# Mutations in a minibinder against a ribonuclease P protein

Our target is the ribonuclease P protein component from Carboxydothermus hydrogenoformans.

Target sequence: MNKCRFLSKNEEYRNIYQNGRSIASRYFVVYYLKNEDEKKLPSFGISVSKKIGKAVVRNRLRRRLKEALKRLCFEFLPGYDYVIIPRLSFKNDEFSVILEQLLYIIKLMKRSIDNA

Starting binder sequence: MTKQEKVDALWDLAVEFTEYATANPELYTEEERKSVQTSIVSAAGAVSPEAQDAHIKESLEDDQ

Folding the sequences together gives this model.
Amino acid sequence: MNKCRFLSKNEEYRNIYQNGRSIASRYFVVYYLKNEDEKKLPSFGISVSKKIGKAVVRNRLRRRLKEALKRLCFEFLPGYDYVIIPRLSFKNDEFSVILEQLLYIIKLMKRSIDNA
Amino acid sequence: MTKQEKVDALWDLAVEFTEYATANPELYTEEERKSVQTSIVSAAGAVSPEAQDAHIKESLEDDQ
């Protein structure tokens, strides 16, 4: 089964933060960086601020986001690496809400890329 | 405030800057946004490379 990859190394996160573009919605911030292989499936990292809650809360949100990203993988543009960050305003980890809000920021990001 | 807390705060600031710049697109060019973003990330590394790696490592501990 073809699946999107999740980032596995510190330098991958640092590279996206240092060199990528970013955009925000009400509930998420996304950093995105075009990689050299435009056909490569999307790669994702997840970063959850300690201000969102205790470790149990953050780990639960991280797991829910990871599942949502697996389902939405092909909605993201290929050939990009992403870091997904829930904003402090996001208090709801219900799966359907996560999917809806990710779809929204994907749309915003695509418009931003098209207008650049 | 510990070095780890300062690094974590700088990463939160980078996110908050993205929120502000996205809400105010006339205030910054893309070059300026990237420059501010890069500066904040570099400052976190300058405070403590070890704390910056720890901040990123937390994100890695939940991945498969």
């Amino acid at each position: 089964m073809n699946k999107c990859r999740f980032l596995s190394k510190n330098e991958e996160y640092r590279n996206i933060y240092q060199n990528g573009r970013s955009i925000a919605s009400r509930y998420f911030v996304v950093y995105y960086l075009k990689n050299e292989d435009e056909k490569k499936l999307p790669s994702f990292g997840i970063s959850v601020s300690k201000k969102i809650g205790k470790a149990v809360v953050r780990n639960r949100l991280r797991r829910r986001l990871k599942e949502a990203l697996k389902r939405l993988c092909f909605e993201f543009l290929p050939g990009y690496d992403y870091v997904i960050i829930p904003r402090l305003s996001f208090k709801n980890d219900e799966f359907s809400v996560i999917l809806e809000q990710l779809l929204y920021i994907i749309k915003l990001m695509k418009r931003s890329i098209d207008n650049a | 405030m510990t070095k780890q807390e300062k690094v974590d705060a700088l990463w939160d600031l980078a996110v908050e800057f993205t929120e502000y710049a996205t809400a105010n697109p006339e205030l910054y060019t893309e070059e300026e946004r990237k420059s501010v973003q890069t500066s904040i990330v570099s400052a976190a590394g300058a405070v403590s490379p070890e704390a910056q790696d720890a901040h990123i490592k937390e994100s890695l501990e939940d991945d498969q």

Every structure we discuss, and every gain, loss or lack of change, is a computational estimate rather than a measurement.

## D62I

Let's begin in the binder's C-terminal loop, where Asp62 rests against the target's Arg62. Replacing it with isoleucine is predicted to be tolerated. Ile62 keeps that contact and also reaches the target's Ile46, so added nonpolar contact may offset the lost charge. We carry a mutation forward only when it improves on the best design so far, so the starting design stays.

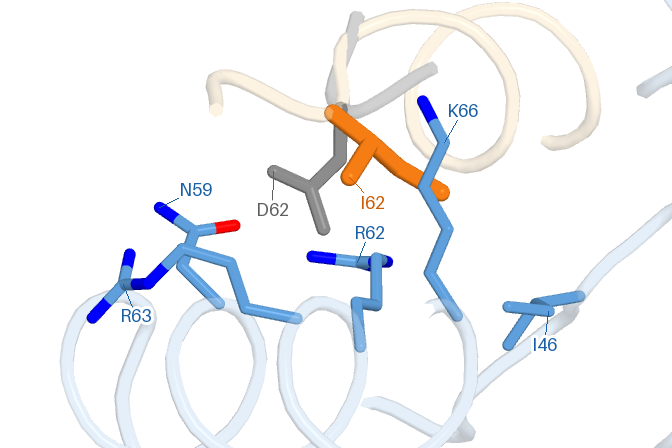
D62I near the target's Ile46 and Arg62, with the old side chain in gray, the new one in orange and target residues in blue. The close-ups each come from a single predicted structure, whose polar contacts are dashed; only those that persist from model to model count as bonds in the text.

## E58T

Glu58, in the binder's third helix, forms salt bridges with the target's Arg58 and Arg62. With threonine here, the predicted effect is neutral. Both bridges go, while the backbone of Thr58 hydrogen-bonds to the target's Arg62. Those charge pairs seem to contribute little on balance.

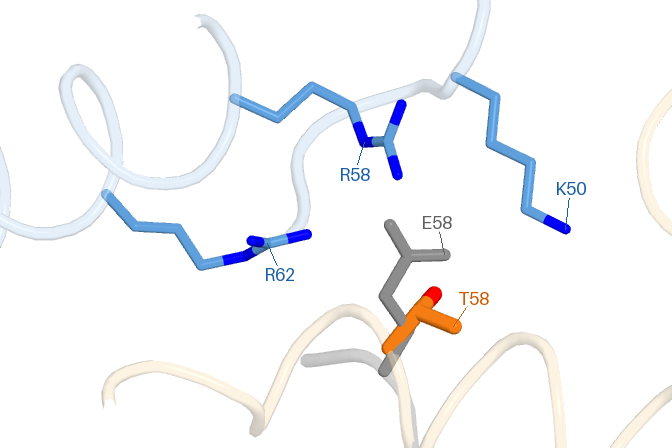
E58T with the target's Lys50, Arg58 and Arg62.

## T38A

In the binder's second helix, Thr38 hydrogen-bonds to the backbone of the target's Gln18. Trimming it to alanine is predicted to be advantageous, and we carry T38A forward. Ala38 only grazes Gln18, so the contacts don't explain the gain. One possibility is that alanine, a better helix former than threonine, steadies this helix.

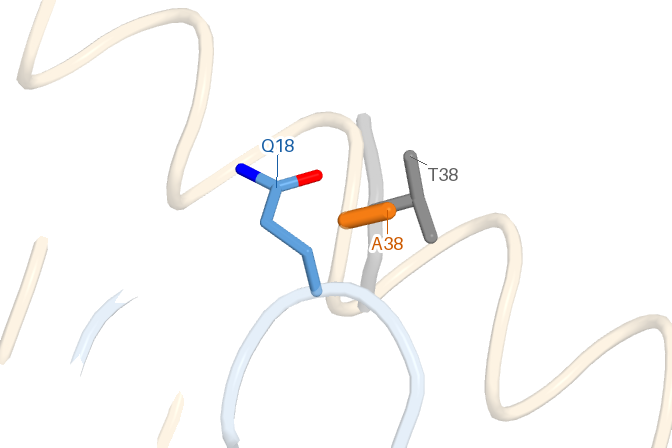
T38A beside the target's Gln18.

## A14M

Now to the binder's first helix, where Ala14 just brushes the target's Tyr31. Methionine in its place is predicted to be strongly advantageous, and A14M joins the best design so far. Met14 lies against the target's Tyr17 and Tyr31, and its backbone hydrogen-bonds to Tyr31. The long, flexible, nonpolar side chain probably fills space beside the aromatic rings that alanine leaves empty.

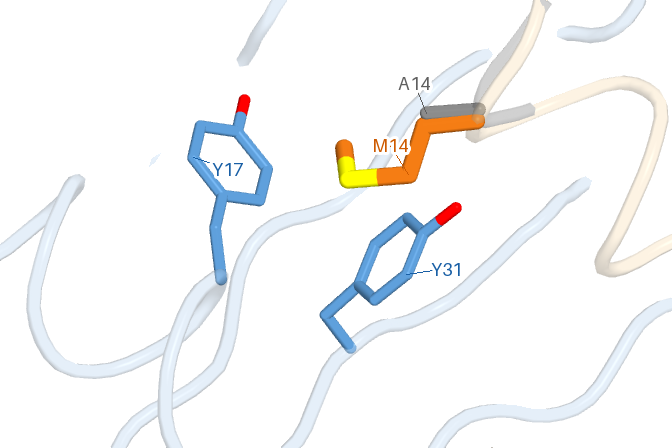
A14M with the target's Tyr17 and Tyr31.

## T22R

Farther along that helix, Thr22 touches the target's Ala24 and hydrogen-bonds to its backbone. The mutation to arginine is predicted to be damaging, so threonine stays. Arg22 keeps both interactions and reaches the target's Ser25, but it brings positive charge close to the target's Arg87. The binder's Thr18 and Arg33 also lose hydrogen bonds to the target's Ser22. Repulsion and disturbed neighbors could both contribute.

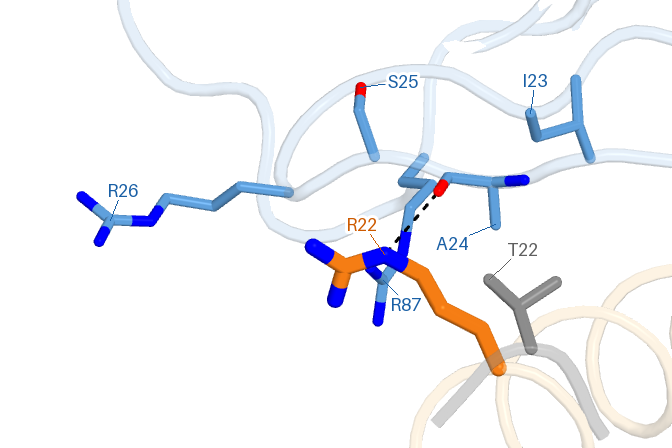
T22R among the target's Ala24, Ser25 and Arg87.

## D63Q

Back in the binder's terminal loop, Asp63 makes a salt bridge with the target's Arg63. Glutamine is predicted to be tolerated. The bridge gives way to a hydrogen bond from the backbone of Gln63 to the target's Lys66, and the binder's Glu58 pairs with the target's Arg62. This end of the binder may simply trade one polar arrangement for another.

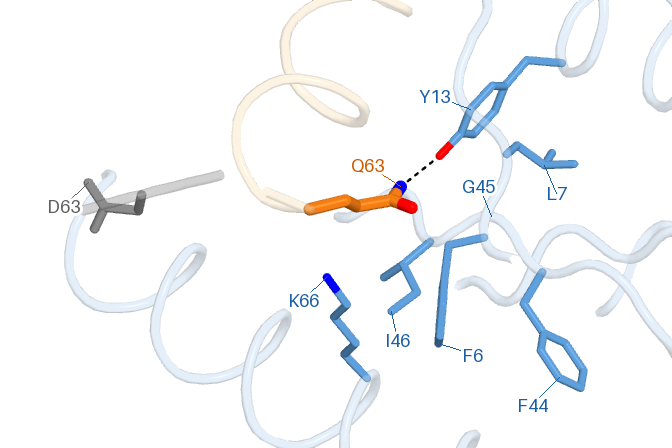
D63Q, with the old binder laid onto the new pose, showing the target's Tyr13, Ile46 and Lys66.

## T18L

Thr18, in the binder's first helix, hydrogen-bonds to the target's Ser22 and Tyr31 and nestles against its Ser22, Ile23 and Val29. Leucine here is predicted to be severely damaging. This variant has no reliably modelled binding arrangement, so we can't describe new contacts. Leucine is bulkier and has no hydroxyl, and either difference could matter.

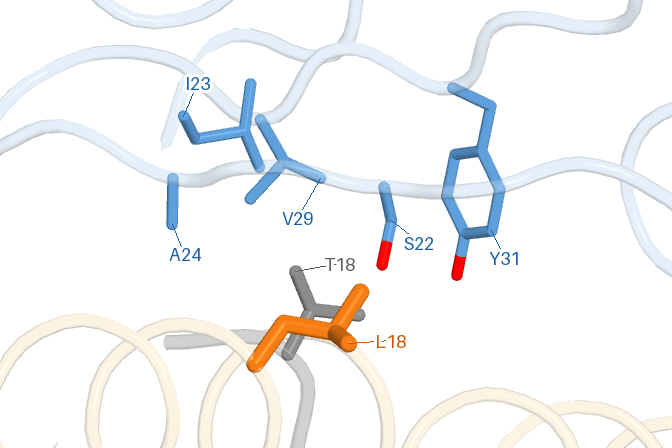
T18L with the target's Ser22, Ile23, Val29 and Tyr31.

## T18Q

What about glutamine in place of the same Thr18, with its hydrogen bonds to the target's Ser22 and Tyr31? This too is predicted to be severely damaging. Gln18 still bonds to Ser22 and touches Tyr31, but loses the Tyr31 hydrogen bond and the contacts with the target's Ile23 and Val29. The binder's Met14 also loses its backbone bond to Tyr31. Together, the two variants suggest that the site needs threonine's compact shape as well as its polarity.

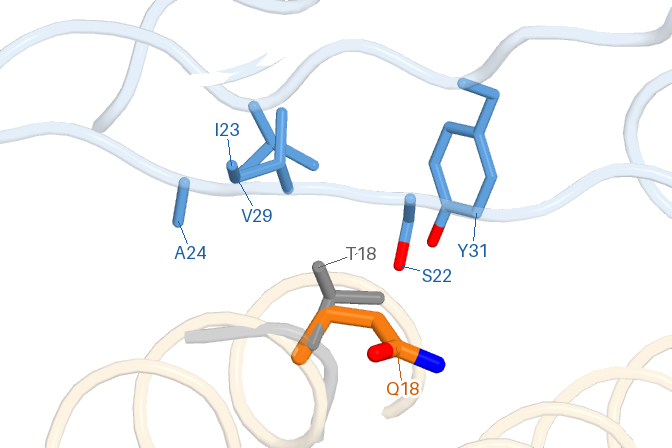
T18Q with the target's Ser22, Ile23, Val29 and Tyr31.

## E30T

In the binder's second helix, Glu30 lies alongside the target's Arg21 and forms a salt bridge with it. Switching to threonine is predicted to make little difference. Thr30 hardly reaches Arg21, and the bridge disappears. Water may compete well for these charges, leaving their pairing worth little.

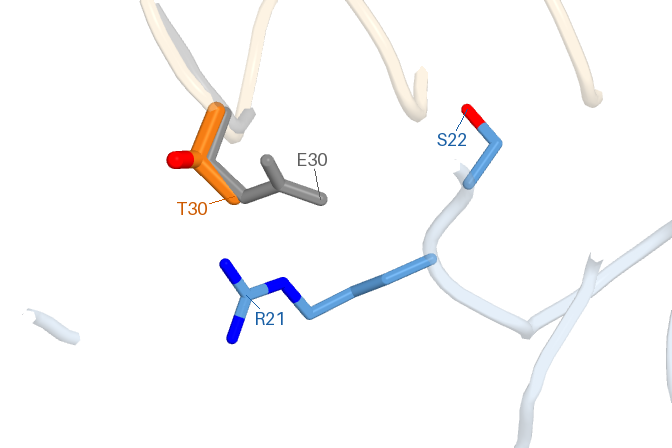
E30T near the target's Arg21 and Ser22.

## Q37R

Gln37, on the same helix, hydrogen-bonds to the target's backbone at Tyr17 and Gly20 and touches its Tyr17 and Tyr31. Arginine is predicted to be tolerated. Arg37 preserves the backbone bonds and the Tyr31 contact, and gains a hydrogen bond to the target's Ser22 as the binder's Thr18 loses its own. Glutamine and arginine both donate hydrogen bonds, which may be why either serves.

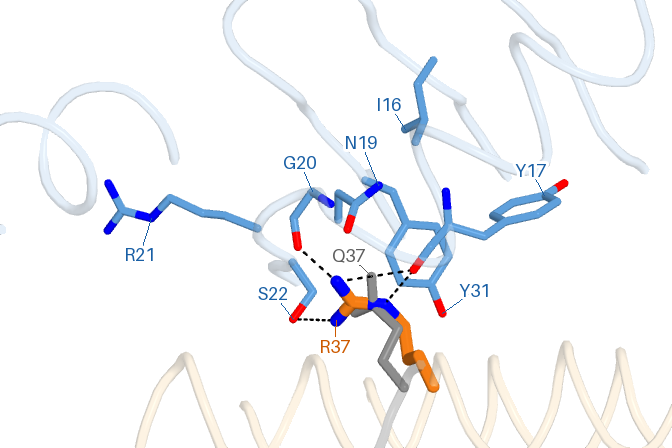
Q37R among the target's Tyr17, Gly20, Ser22 and Tyr31.

## R33G

One turn earlier, the binder's Arg33 hydrogen-bonds to both the backbone and side chain of the target's Ser22. Cutting it back to glycine is predicted to be neutral. Gly33 has no lasting contact with the target, although the binder's Lys34 gains a bond to the backbone of the target's Asn19. The arginine's bonds appear to be replaceable.

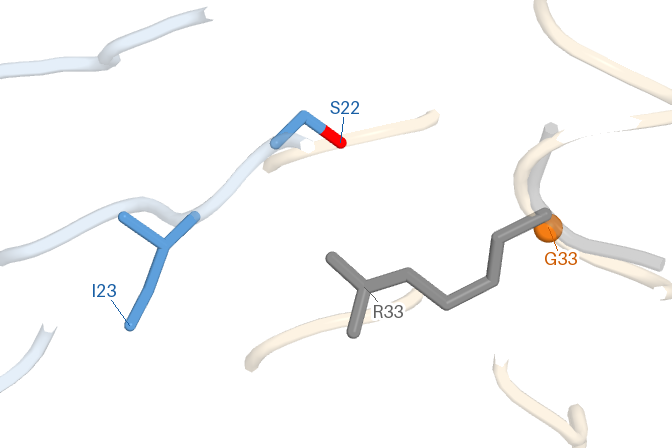
R33G beside the target's Ser22 and Ile23.

## Q52R

Gln52, in the binder's third helix, makes only glancing contact with the target's Arg14. The arginine variant is predicted to be tolerated. Arg52 leans against Arg14, bringing like charges together, and elsewhere the binder's Ser42 gains a hydrogen bond to the target's Gln18. Added contact and repulsion may roughly cancel.

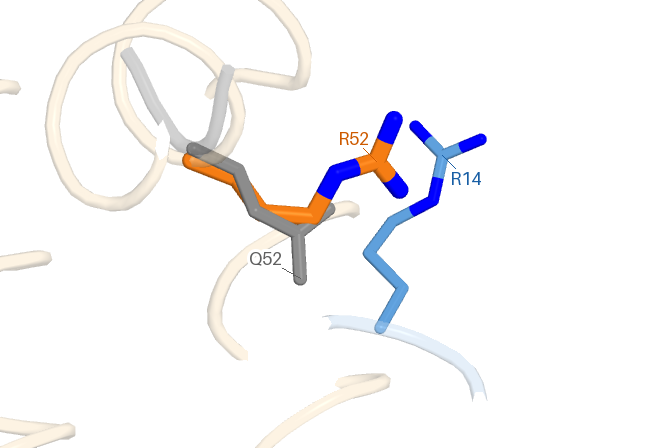
Q52R next to the target's Arg14.

## K34Q

The binder's Lys34, in the second helix, skims the target's Asn19, Gly20 and Arg21. For glutamine, the prediction is essentially unchanged. Gln34 meets the same residues just as lightly, so there is probably little here to gain or lose.

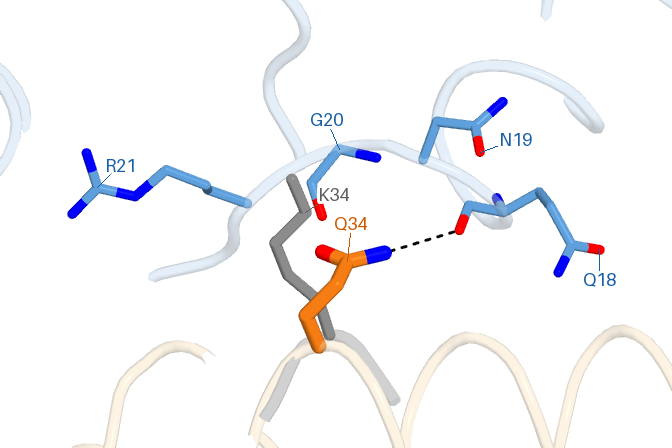
K34Q with the target's Asn19, Gly20 and Arg21.

## D53T

In the binder's third helix, Asp53 forms a salt bridge with the target's Arg14, and its backbone hydrogen-bonds to the target's Asn10. Threonine is predicted to be tolerated. Thr53 keeps only faint contact with either residue, while the binder's Asp63 gains a salt bridge to the target's Lys66. That may compensate, or the original interactions may matter little.

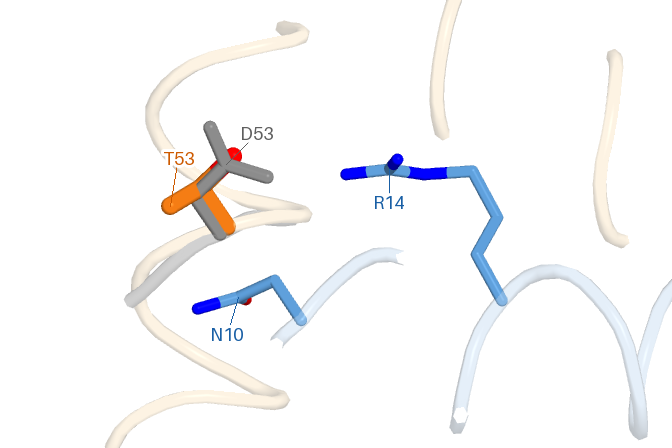
D53T near the target's Asn10 and Arg14.

## D53G

Now glycine replaces that same Asp53, the partner of the target's Asn10 and Arg14. Again the predicted effect is neutral. Gly53 retains the backbone hydrogen bond, and nothing replaces the salt bridge. Both variants therefore suggest that the bridge is dispensable.

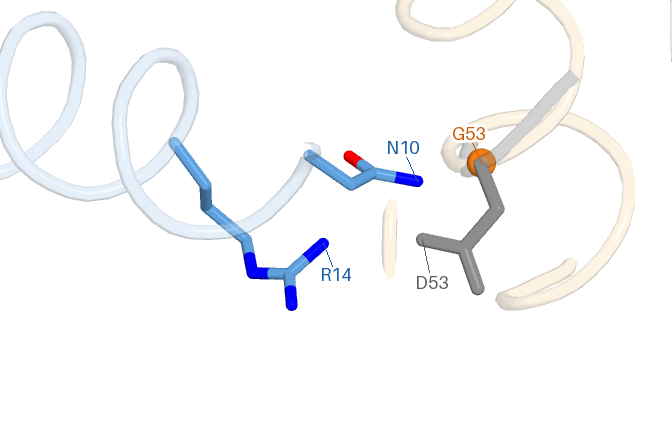
D53G near the target's Asn10 and Arg14.

## I56F

A turn along, the binder's Ile56 sits against the target's Asn10, Tyr13 and Arg14. Enlarging it to phenylalanine is predicted to be tolerated. Phe56 holds those contacts and extends to the target's Tyr17. There seems to be room for a ring, but isoleucine may already cover the useful surface.

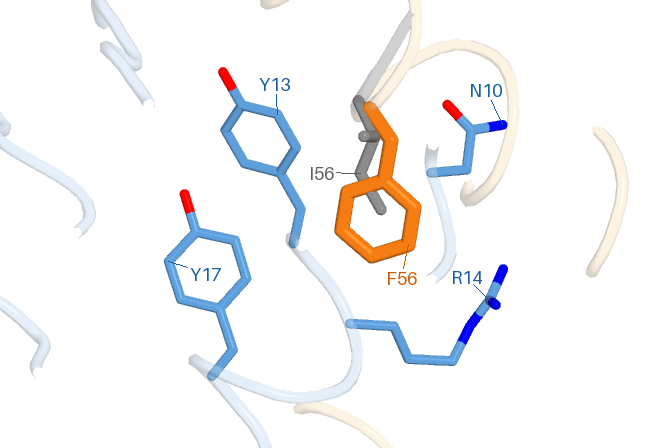
I56F among the target's Asn10, Tyr13, Arg14 and Tyr17.

## L60R

At the end of the binder's third helix, Leu60 touches the target's Ser8, Lys9, Asn10 and Tyr13. Arginine is predicted to be strongly advantageous, and we carry L60R forward. Arg60 stays against Lys9 and Tyr13 while hydrogen-bonding to Asn10 and the backbone of Ser8. Arginine probably suits this largely polar patch because its stem preserves packing and its tip supplies donors that leucine lacks.

Contacts shift elsewhere too, so the effect may not be purely local. For example, the backbone of the binder's Lys57 gains a bond to the target's Asn10, while the binder's Asp12 loses one to the target's Ser49.

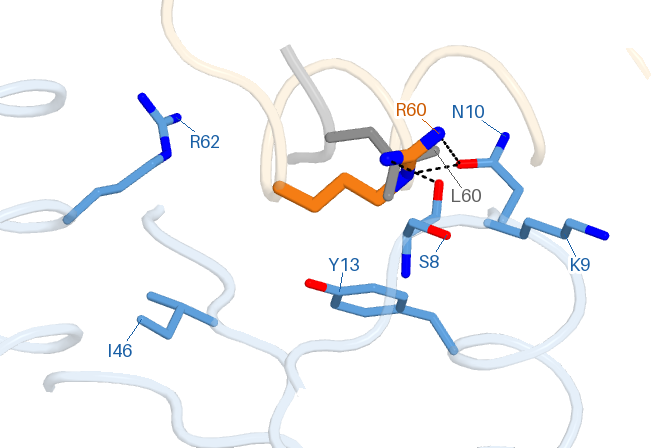
L60R, with the old binder laid onto the new pose, showing the target's Ser8, Lys9, Asn10 and Tyr13.

## E30D

We return to the binder's Glu30, still salt-bridged to the target's Arg21. Shortening it to aspartate is predicted to be tolerated. Asp30 keeps the charge but scarcely meets Arg21. As with threonine here, losing the bridge appears to cost little.

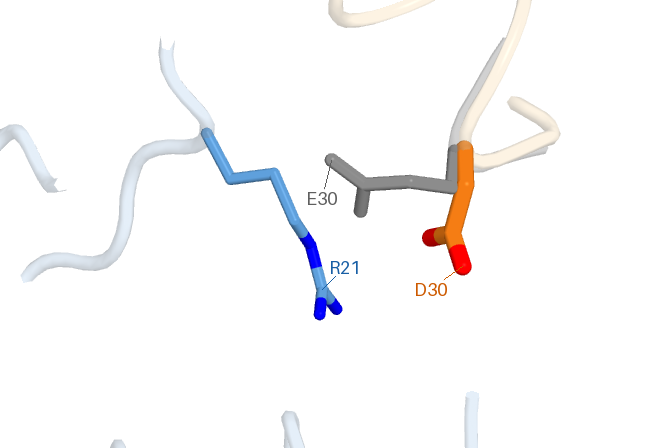
E30D beside the target's Arg21.

## S59N

Ser59, in the binder's third helix, touches and hydrogen-bonds to the target's Ser47. Its backbone bonds to the target's Arg62 and to the backbone of the target's Val48. With asparagine, the predicted effect is neutral. Asn59 loses the Ser47 hydrogen bond but rests against Ser47 and Val48 and keeps the backbone bonds. The main chain may be doing most of the work.

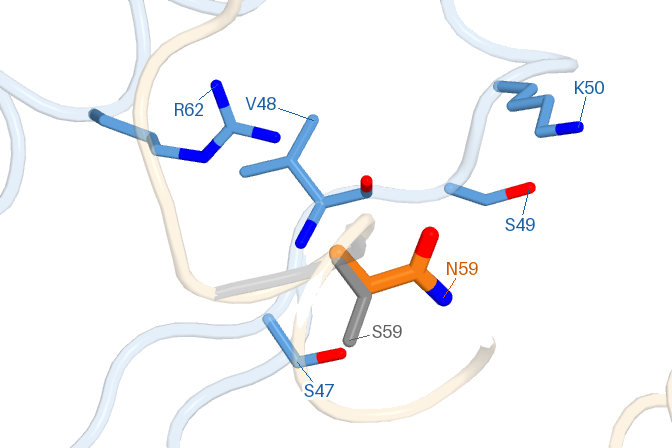
S59N with the target's Ser47, Val48 and Arg62.

## A14M/T38A/L60R

The best design overall combines A14M/T38A/L60R. It is predicted to be far better than the start, and its interface is modelled with confidence.

Final binder sequence: MTKQEKVDALWDLMVEFTEYATANPELYTEEERKSVQASIVSAAGAVSPEAQDAHIKESREDDQ

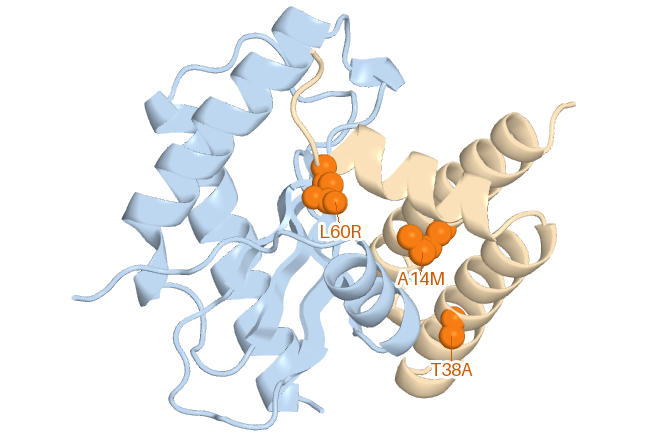
The whole final complex, with the target in pale blue, the binder in pale orange and the side chains that differ from the start as orange spheres.

So what does this target want from a binder? The predictions favor a long nonpolar side chain, methionine, at binder position 14, against the target's Tyr17 and Tyr31. They favor compact threonine at position 18, bonded to the target's Ser22 and Tyr31, and arginine at position 60, offering both packing and hydrogen bonds around the target's Ser8, Asn10 and Tyr13. Alanine is preferred to threonine at position 38.

Binder position 37 accepts either glutamine or arginine as a donor to the target's backbone, and position 56 accepts either isoleucine or phenylalanine as a hydrophobic contact. The salt bridges from binder positions 30, 53, 58 and 63 look individually dispensable.

The predictions argue against larger side chains at binder position 18, whether polar or nonpolar, and against arginine at position 22, where its positive charge approaches the target's Arg87.